The target was an Immunity 22 family protein from Gammaproteobacteria.

Target sequence: MSDNKVHLWIGSNFLSEEDYMSYFELDYSTEGDIDDPNYKVRGFCRDLGIKWYDEDFIGIIPREENEVSLDILLEEAAIDEDEIKTVKAKCKSLGIKKANAMVWYADAELNIKPDSAISYNGLKYIGLFEGD

Starting nanobody (VHH), numbered sequentially along the chain: QVQLQESGGGLVQPGGSLRLSCAASGSRIVPNGMGWYRQVPGKERELVATITLGGRLIFADSARGRFTISRGNAKNTVYLQMNNLKPEDTAVYYCWSRYSGYGRSETWGQGTQVTVSS

Predicted complex (target, then binder):
């Protein structure tokens, strides 16, 4: 069964590198016990409405200094080449012509309800696409 | 394609300190994990310390308490601070990185020599 699907976020974020990357951190102070009362749900998980994500499935492209064309960003994306046109069309419909940031999560079984109206650290959820 | 560049090795007296650095290049993707392994001639390469994108730390028992590991702000560099070095720490230290996906790929640096000798 094809489980090679990828969730994709694209947008712009100009925070410091430390602040941008800390959004993706997980709380390991409870040694992975997400039911511990001291466990803290951090940025990415909070905005997705989940307690945990698998670090082995996330892909993060270092931000460009300035907004660039989607072609530049998508060069490294883990999505099927046949999906590129659809991704660009979706970005256009969301008002995204250029961006400097992209993140993907390569597991369609991540139990999330993404919302295109929500800002994920300055990025918008684009959709779920075939992976490469 | 991905290349790891180590620096900071050298000769140090017992009890001394060294800081190893490693930077990843050749891919625009932030590594999901980075760290250090070491190898003494005639022995298998062994874990020293790793750190993940999400902040998970793993140390070998021999390194715990004496070594610390951190990533740079962009998460494409990794640092190993080695304190209270002992002759047993003499080895070639290899930077290691892992990238995401089901095809999981590992990349190794060329290694940097650490020699602890009086």
């Amino acid at each position: 069964m094809s489980d090679n699907k990828v969730h994709l976020w694209i947008g712009s974020n100009f925070l410091s590198e430390e602040d941008y990357m800390s959004y993706f951190e997980l709380d390991y102070s409870t040694e992975g016990d997400i039911d511990d009362p001291n466990y803290k749900v951090r940025g990415f998980c909070r905005d997705l409405g989940i307690k945990w994500y698998d670090e082995d499935f996330i892909g993060i492209i270092p931000r460009e200094e300035n907004e660039v064309s989607l072609d530049i960003l998508l060069e490294e994306a883990a999505i099927d080449e046949d999906e590129i046109k659809t991704v660009k069309a979706k970005c256009k419909s969301l008002g995204i012509k250029k961006a400097n940031a992209m993140v993907w999560y390569a597991d369609a079984e991540l139990n999330i309800k993404p919302d295109s109206a929500i800002s994920y650290n300055g990025l918008k959820y684009i959709g779920l696409f075939e992976g490469d | 394609q991905v290349q790891l560049q180590e620096s900071g090795g050298g000769l140090v007296q017992p009890g001394g300190s060294l800081r190893l650095s490693c930077a990843a290049s050749g891919s625009r993707i932030v590594p999901n994990g980075m760290g250090w392994y070491r190898q003494v001639p005639g022995k298998e390469r062994e874990l020293v310390a790793t750190i993940t994108l999400g902040g998970r730390l793993i140390f070998a028992d021999s390194a715990r308490g004496r070594f610390t590991i951190s990533r740079g702000n962009a998460k494409n560099t990794v640092y190993l601070q080695m304190n209270n070095l002992k002759p047993e720490d003499t080895a070639v230290y290899y930077c290691w990185s892992r990238y995401s996906g089901y095809g999981r790929s590992e990349t190794w640096g060329q290694g940097t020599q650490v020699t602890v000798s009086s």

All structures and outcomes here were computed, and none was measured in an experiment.

The first candidate carried N32R in CDR1, where the asparagine had hydrogen-bonded to the backbone of target E55 and I58. It was a far poorer predicted binder than the starting design, and no reliable pose emerged. Although arginine can pair with acidic residues, it was probably too long to reproduce these close backbone contacts.

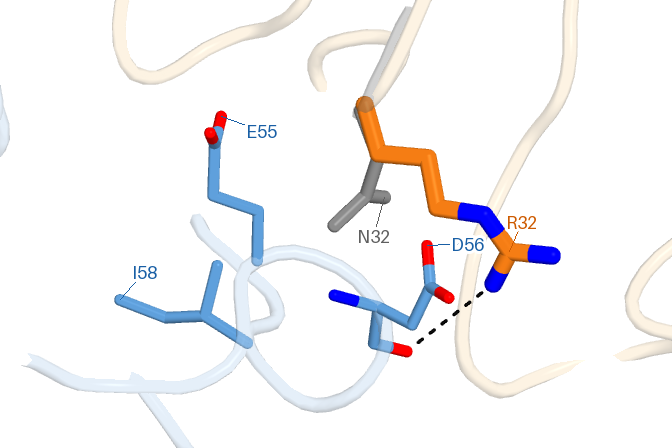
N32R near target E55, D56 and I58, with the old side chain in gray, the new one in orange and target residues in blue. The close-ups each come from a single predicted structure, whose polar contacts are dashed; the text counts only contacts that most of the models share.

G54K+Y102G altered CDR2 and CDR3 of the starting design. The backbone of G54 had hydrogen-bonded to the backbone of target L26 and to target E55, while Y102 had no steady contact. The pair made a much poorer predicted binder, with no dependable placement on the target. A lysine may have crowded the close approach that glycine allowed, but a cost from Y102G could not be excluded.

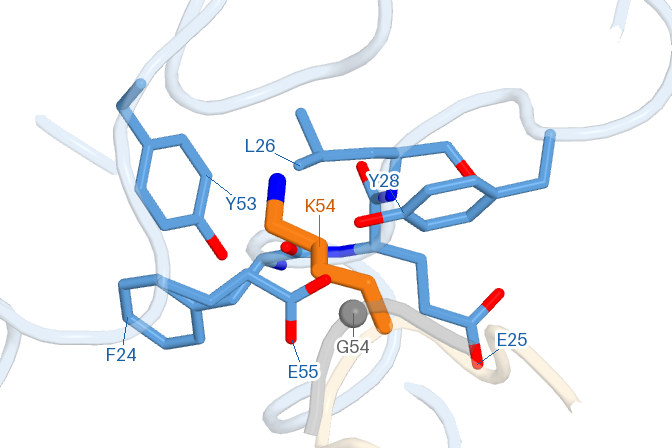
G54K, overlaid on the starting pose, among target F24, E25, L26, Y28, Y53 and E55.

In R28I+L53F, the CDR1 arginine had formed a salt bridge with target E64 and rested against target E76. The CDR2 leucine had packed against target I58 and I60, its backbone bonded to target E55. This candidate was a far poorer predicted binder, and its pose was uncertain. Either the loss of a positive charge beside acidic residues or a ring too bulky for the leucine's site could have been responsible.

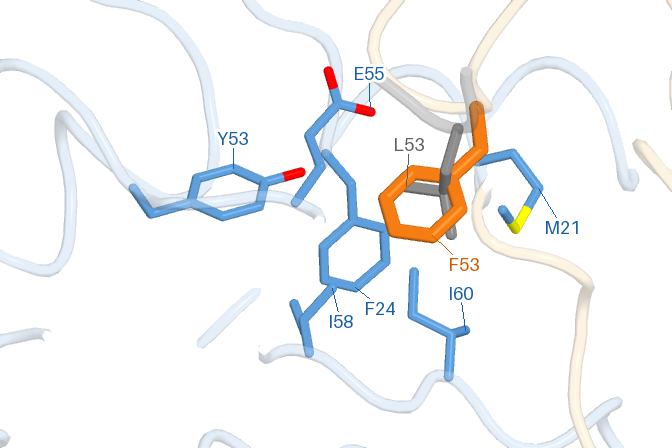
L53F with target M21, F24, Y53, E55, I58 and I60.

G54R+G55A replaced adjacent CDR2 glycines, the first bonded through its backbone to target L26 and E55, the second only grazing target Y28 and E55. The result was a much poorer predicted binder that could not be placed with confidence. Glycine permits backbone angles that other residues disfavor, so either replacement may have distorted the turn.

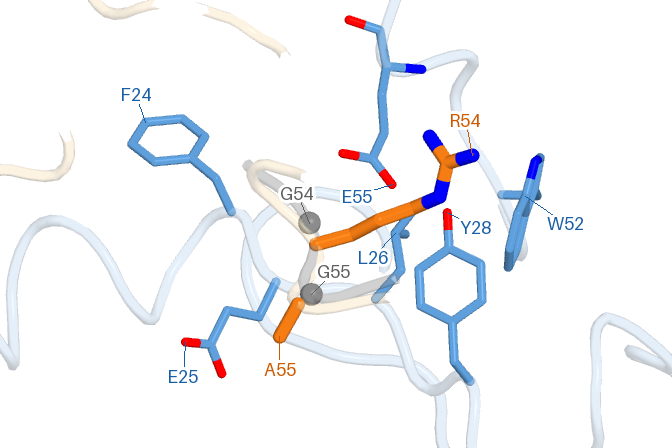
G54R+G55A, overlaid on the starting pose, near target F24, E25, L26, Y28, W52 and E55.

L53S+G55T changed the leucine lying against target I58 and I60 and the glycine that brushed target Y28 and E55. Relative to the starting design, it was a far poorer predicted binder, without a trustworthy pose. Serine would offer the isoleucines little nonpolar surface, and branched threonine could strain the turn, though the effects were not separated.

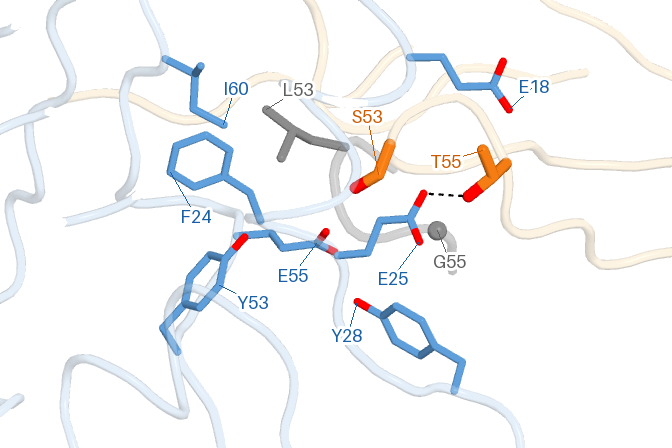
L53S+G55T with target E18, F24, E25, Y28, Y53, E55 and I60.

The next candidate was T52I+Y102S. In CDR2, T52 had hydrogen-bonded to target E55, whereas Y102 had no lasting contact. A far poorer predicted binder resulted, and the model settled on no clear pose. Isoleucine lacks the hydroxyl that bonded to the glutamate, which made T52I the likelier cause, although the pair alone could not establish this.

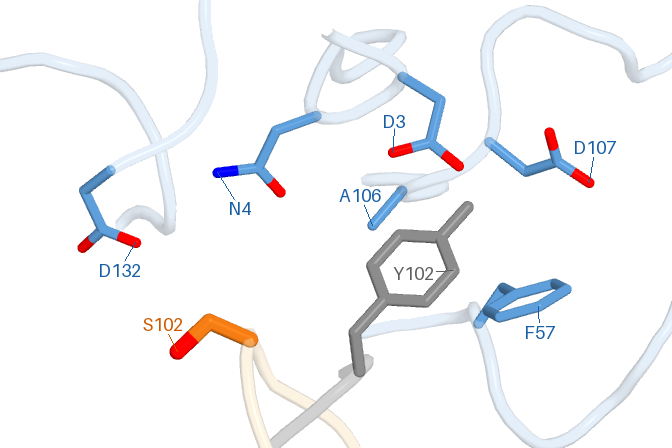
Y102S, overlaid on the starting pose, near target D3, N4, F57, A106, D107 and D132.

G55W was tried alone, at the glycine that only lightly touched target Y28 and E55. It gave a much poorer predicted binder with no reliable pose, and the starting design remained the running best. Since the glycine had contributed little direct contact, its value probably lay in its small size or in the loop shape it allowed.

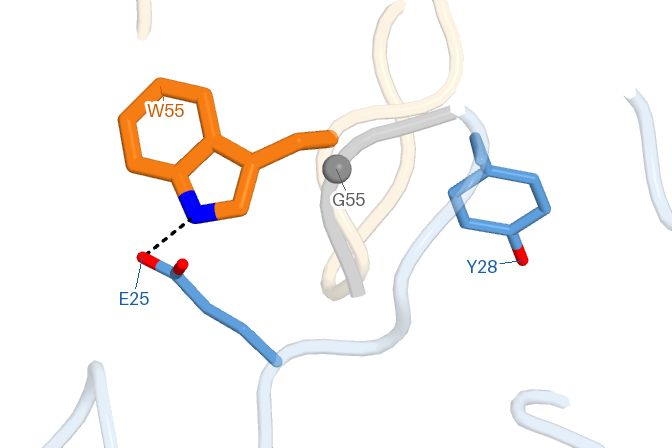
G55W beside target E25 and Y28.

S100A+R104T changed CDR3, where S100 had hydrogen-bonded to the backbone of target I58 and R104 had no steady partner. This candidate was a better predicted binder and became the running best. A100 packed against target D56 and F57, and T104 just grazed target D56. Binder Y102 now lay against target N4 and bonded to the backbone of target K5, binder I29 reached target G59, and the salt bridge from binder R28 to target E64 was lost. The loop may have settled differently, but neither replacement could be credited alone.

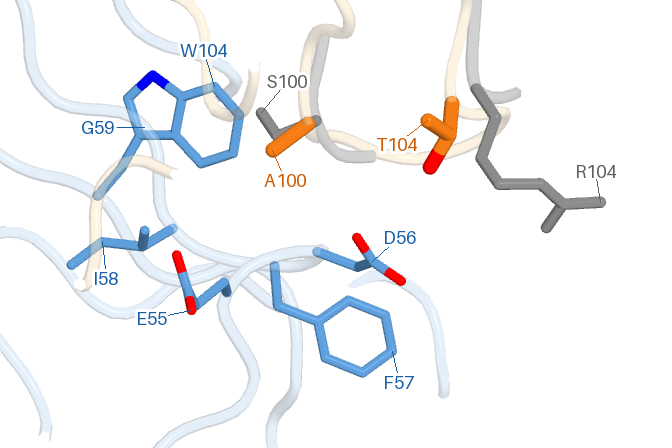
S100A+R104T with target E55, D56, F57, I58, G59 and W104.

On that background, A100W enlarged the alanine that had rested on target D56 and F57. It was a poorer predicted binder than the running best. The tryptophan bonded to the backbone of target F57 and packed against target F57, I58, A78, W104 and A106, while binder R28 engaged target P62 and E64. However, binder I29, A74 and Y102 lost contact with target G59, E17 and N4, respectively. The large ring may have found room only by shifting the rest of the nanobody.

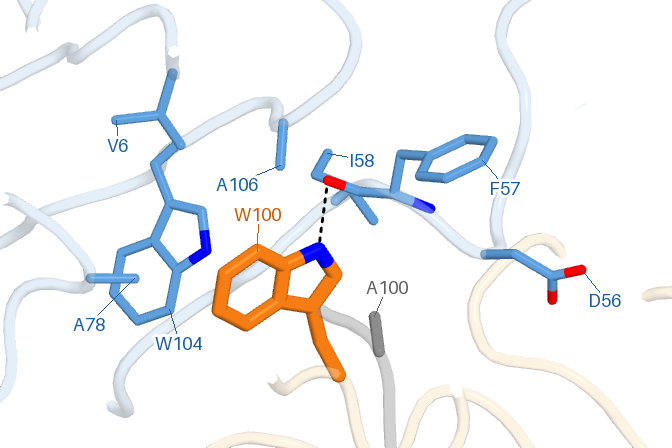
A100W among target V6, D56, F57, I58, A78, W104 and A106.

T52I was then made by itself on the running best, at the threonine that hydrogen-bonded to target E55. This made a far poorer predicted binder, whose position on the target was unresolved. T52I was thus damaging without Y102S, most likely because it put a nonpolar group against a carboxylate that needed a hydrogen-bond donor.

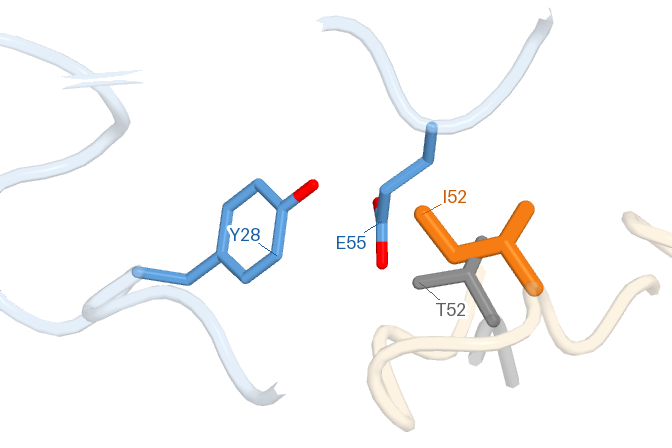
T52I beside target Y28 and E55.

R28K+R98K exchanged two arginines for lysines. In the running best, R28 had packed against target E76 and formed a salt bridge with it, and R98 in CDR3 had paired with target D56. The candidate proved a better predicted binder and was carried forward. K28 still touched target E76 without the salt bridge, and K98 kept the bridge to target D56. Binder L53 lost its backbone bond to target E55, and binder A100 its packing on target D56. These contacts did not explain the gain, which could not be assigned to either lysine.

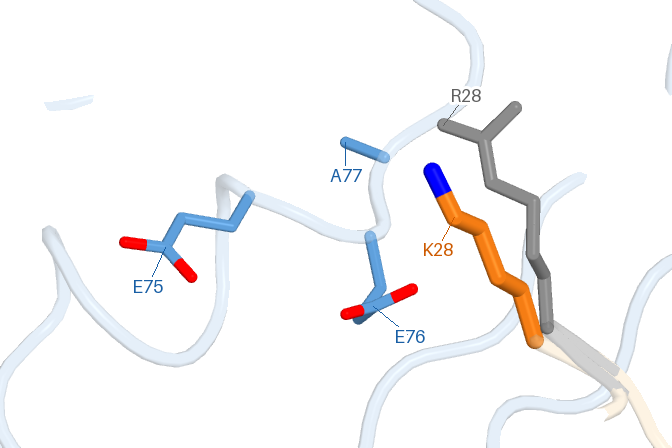
R28K near target E75, E76 and A77.

A100S returned serine to a position where alanine now packed against target F57 and W104. It was a better predicted binder, and it became the running best with T104, K28 and K98 retained. The serine lay against target D56 and hydrogen-bonded to its backbone. The backbone of binder G101 bonded to target W104, binder Y102 reached target A78, and binder I29 met target I60, although binder V30 left target P62. A small hydroxyl-bearing side chain probably anchored the loop without crowding it. This also suggested that the earlier gain from S100A+R104T owed more to R104T, though the backgrounds differed.

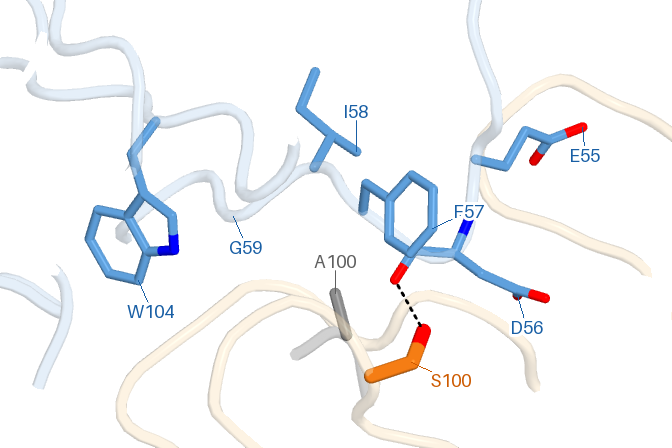
A100S with target E55, D56, F57, I58, G59 and W104.

K98N replaced the lysine that formed a salt bridge with target D56. Compared with the running best, it was a far poorer predicted binder. The asparagine had no steady contact, and binder S100 also lost its bond to the backbone of target D56. Arginine and lysine had both reached this aspartate, so a long, positively charged side chain appeared to be needed, perhaps also to hold CDR3 in place.

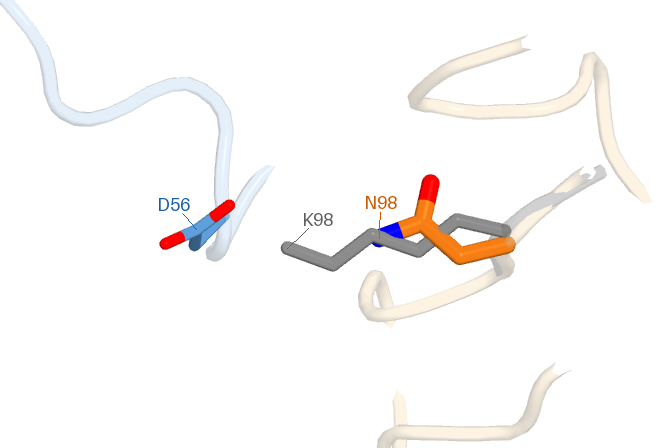
K98N and target D56.

G54N+Y102H changed the glycine whose backbone bonded to target L26 and E55, together with the tyrosine that by now packed against target A78 and W104. The outcome was a much poorer predicted binder. N54 nevertheless touched target E25, L26, Y28 and E55 and hydrogen-bonded to target L26, Y53 and E55. H102 touched target A78 and bonded to target D132 and the backbone of target E76. Elsewhere, binder K28, I29 and V30 gained target E64, I61 and P62, while binder I29, V30 and N73 lost target I60, M21 and E17, respectively. The new polar contacts may not have repaid a disturbed fit, but either replacement could have been responsible.

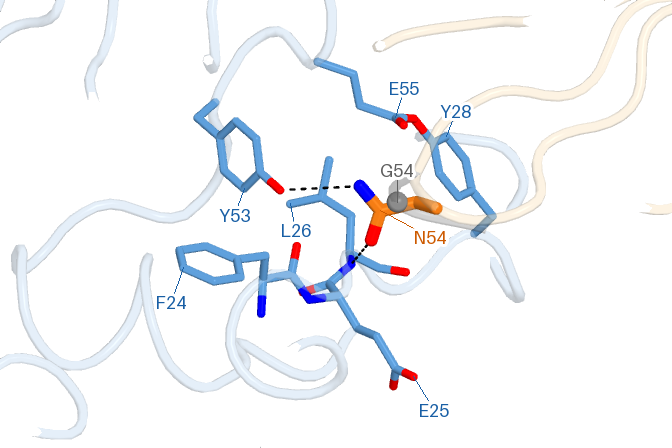
G54N among target F24, E25, L26, Y28, Y53 and E55.

L57I altered a CDR2 leucine with no steady target contact. It was about as good a predicted binder as the running best and was not kept. The isoleucine likewise had no regular partner, as might be expected of a conservative exchange away from the interface.

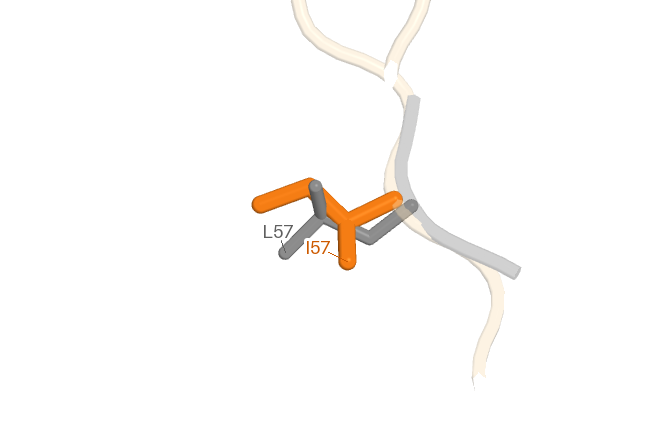
L57I, with no target residue close enough to be drawn.

P31A+L57I combined that replacement with one in CDR1, where the proline also lacked a steady contact. It was neither a better nor a poorer predicted binder to any clear degree, and the running best stood. Neither new residue engaged the target. Binder N73 and A74 lost their packing around target E17 and E18, while binder K75 gained target E17 and R63 and binder Y102 bonded to the backbone of target E76. These shifts may have roughly offset one another.

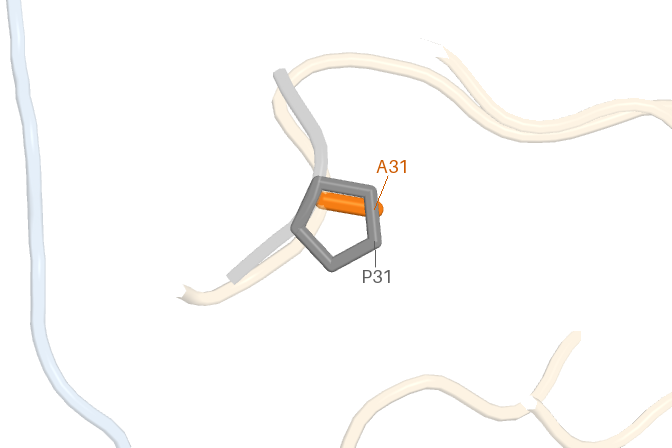
P31A, with no target residue near enough to be shown.

The best design overall carried R28K+R98K+R104T, with the original serine restored at position 100. It was a far better predicted binder than the starting design, and its interface was modelled with confidence.

Final sequence: QVQLQESGGGLVQPGGSLRLSCAASGSKIVPNGMGWYRQVPGKERELVATITLGGRLIFADSARGRFTISRGNAKNTVYLQMNNLKPEDTAVYYCWSKYSGYGTSETWGQGTQVTVSS

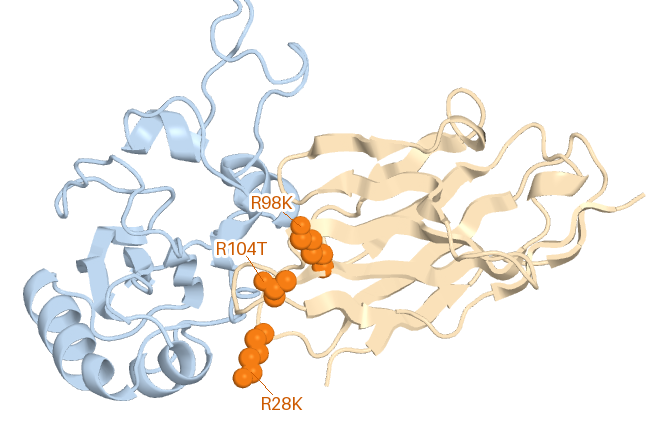
The whole final complex, with the target in pale blue, the binder in pale orange and side chains that differ from the start as orange spheres.

The predictions favored a binder that met this target's acidic residues and exposed backbone with closely fitting partners. Target E55 was served by the hydroxyl of binder T52 and the backbone of binder L53 and G54, while binder N32 bonded to the backbone of target E55 and I58. Target D56 favored a long positive side chain at binder position 98 and a small one, preferably serine, at position 100.

Nonpolar contacts came from binder I29, V30 and L53 around target I60, with V30 also bonding to its backbone and touching target M21. Binder I29, G101 and Y102 engaged target W104, and binder R56 lay against target Y28. Framework residues N73, A74 and K75 covered target E17, E18 and M21, with K75 paired to target E25. K28 and T104 belonged to improved candidates but were never tested alone, and binder positions 31 and 57 tolerated the modest replacements tried.

The predictions argued against arginine at binder position 32, loss of the hydroxyl at 52, loss of the charge at 98, and tryptophan at 55 or 100. They also favored keeping L53 and G54, although these were changed only alongside other residues. Extra contacts from a larger side chain did not by themselves make a better predicted binder.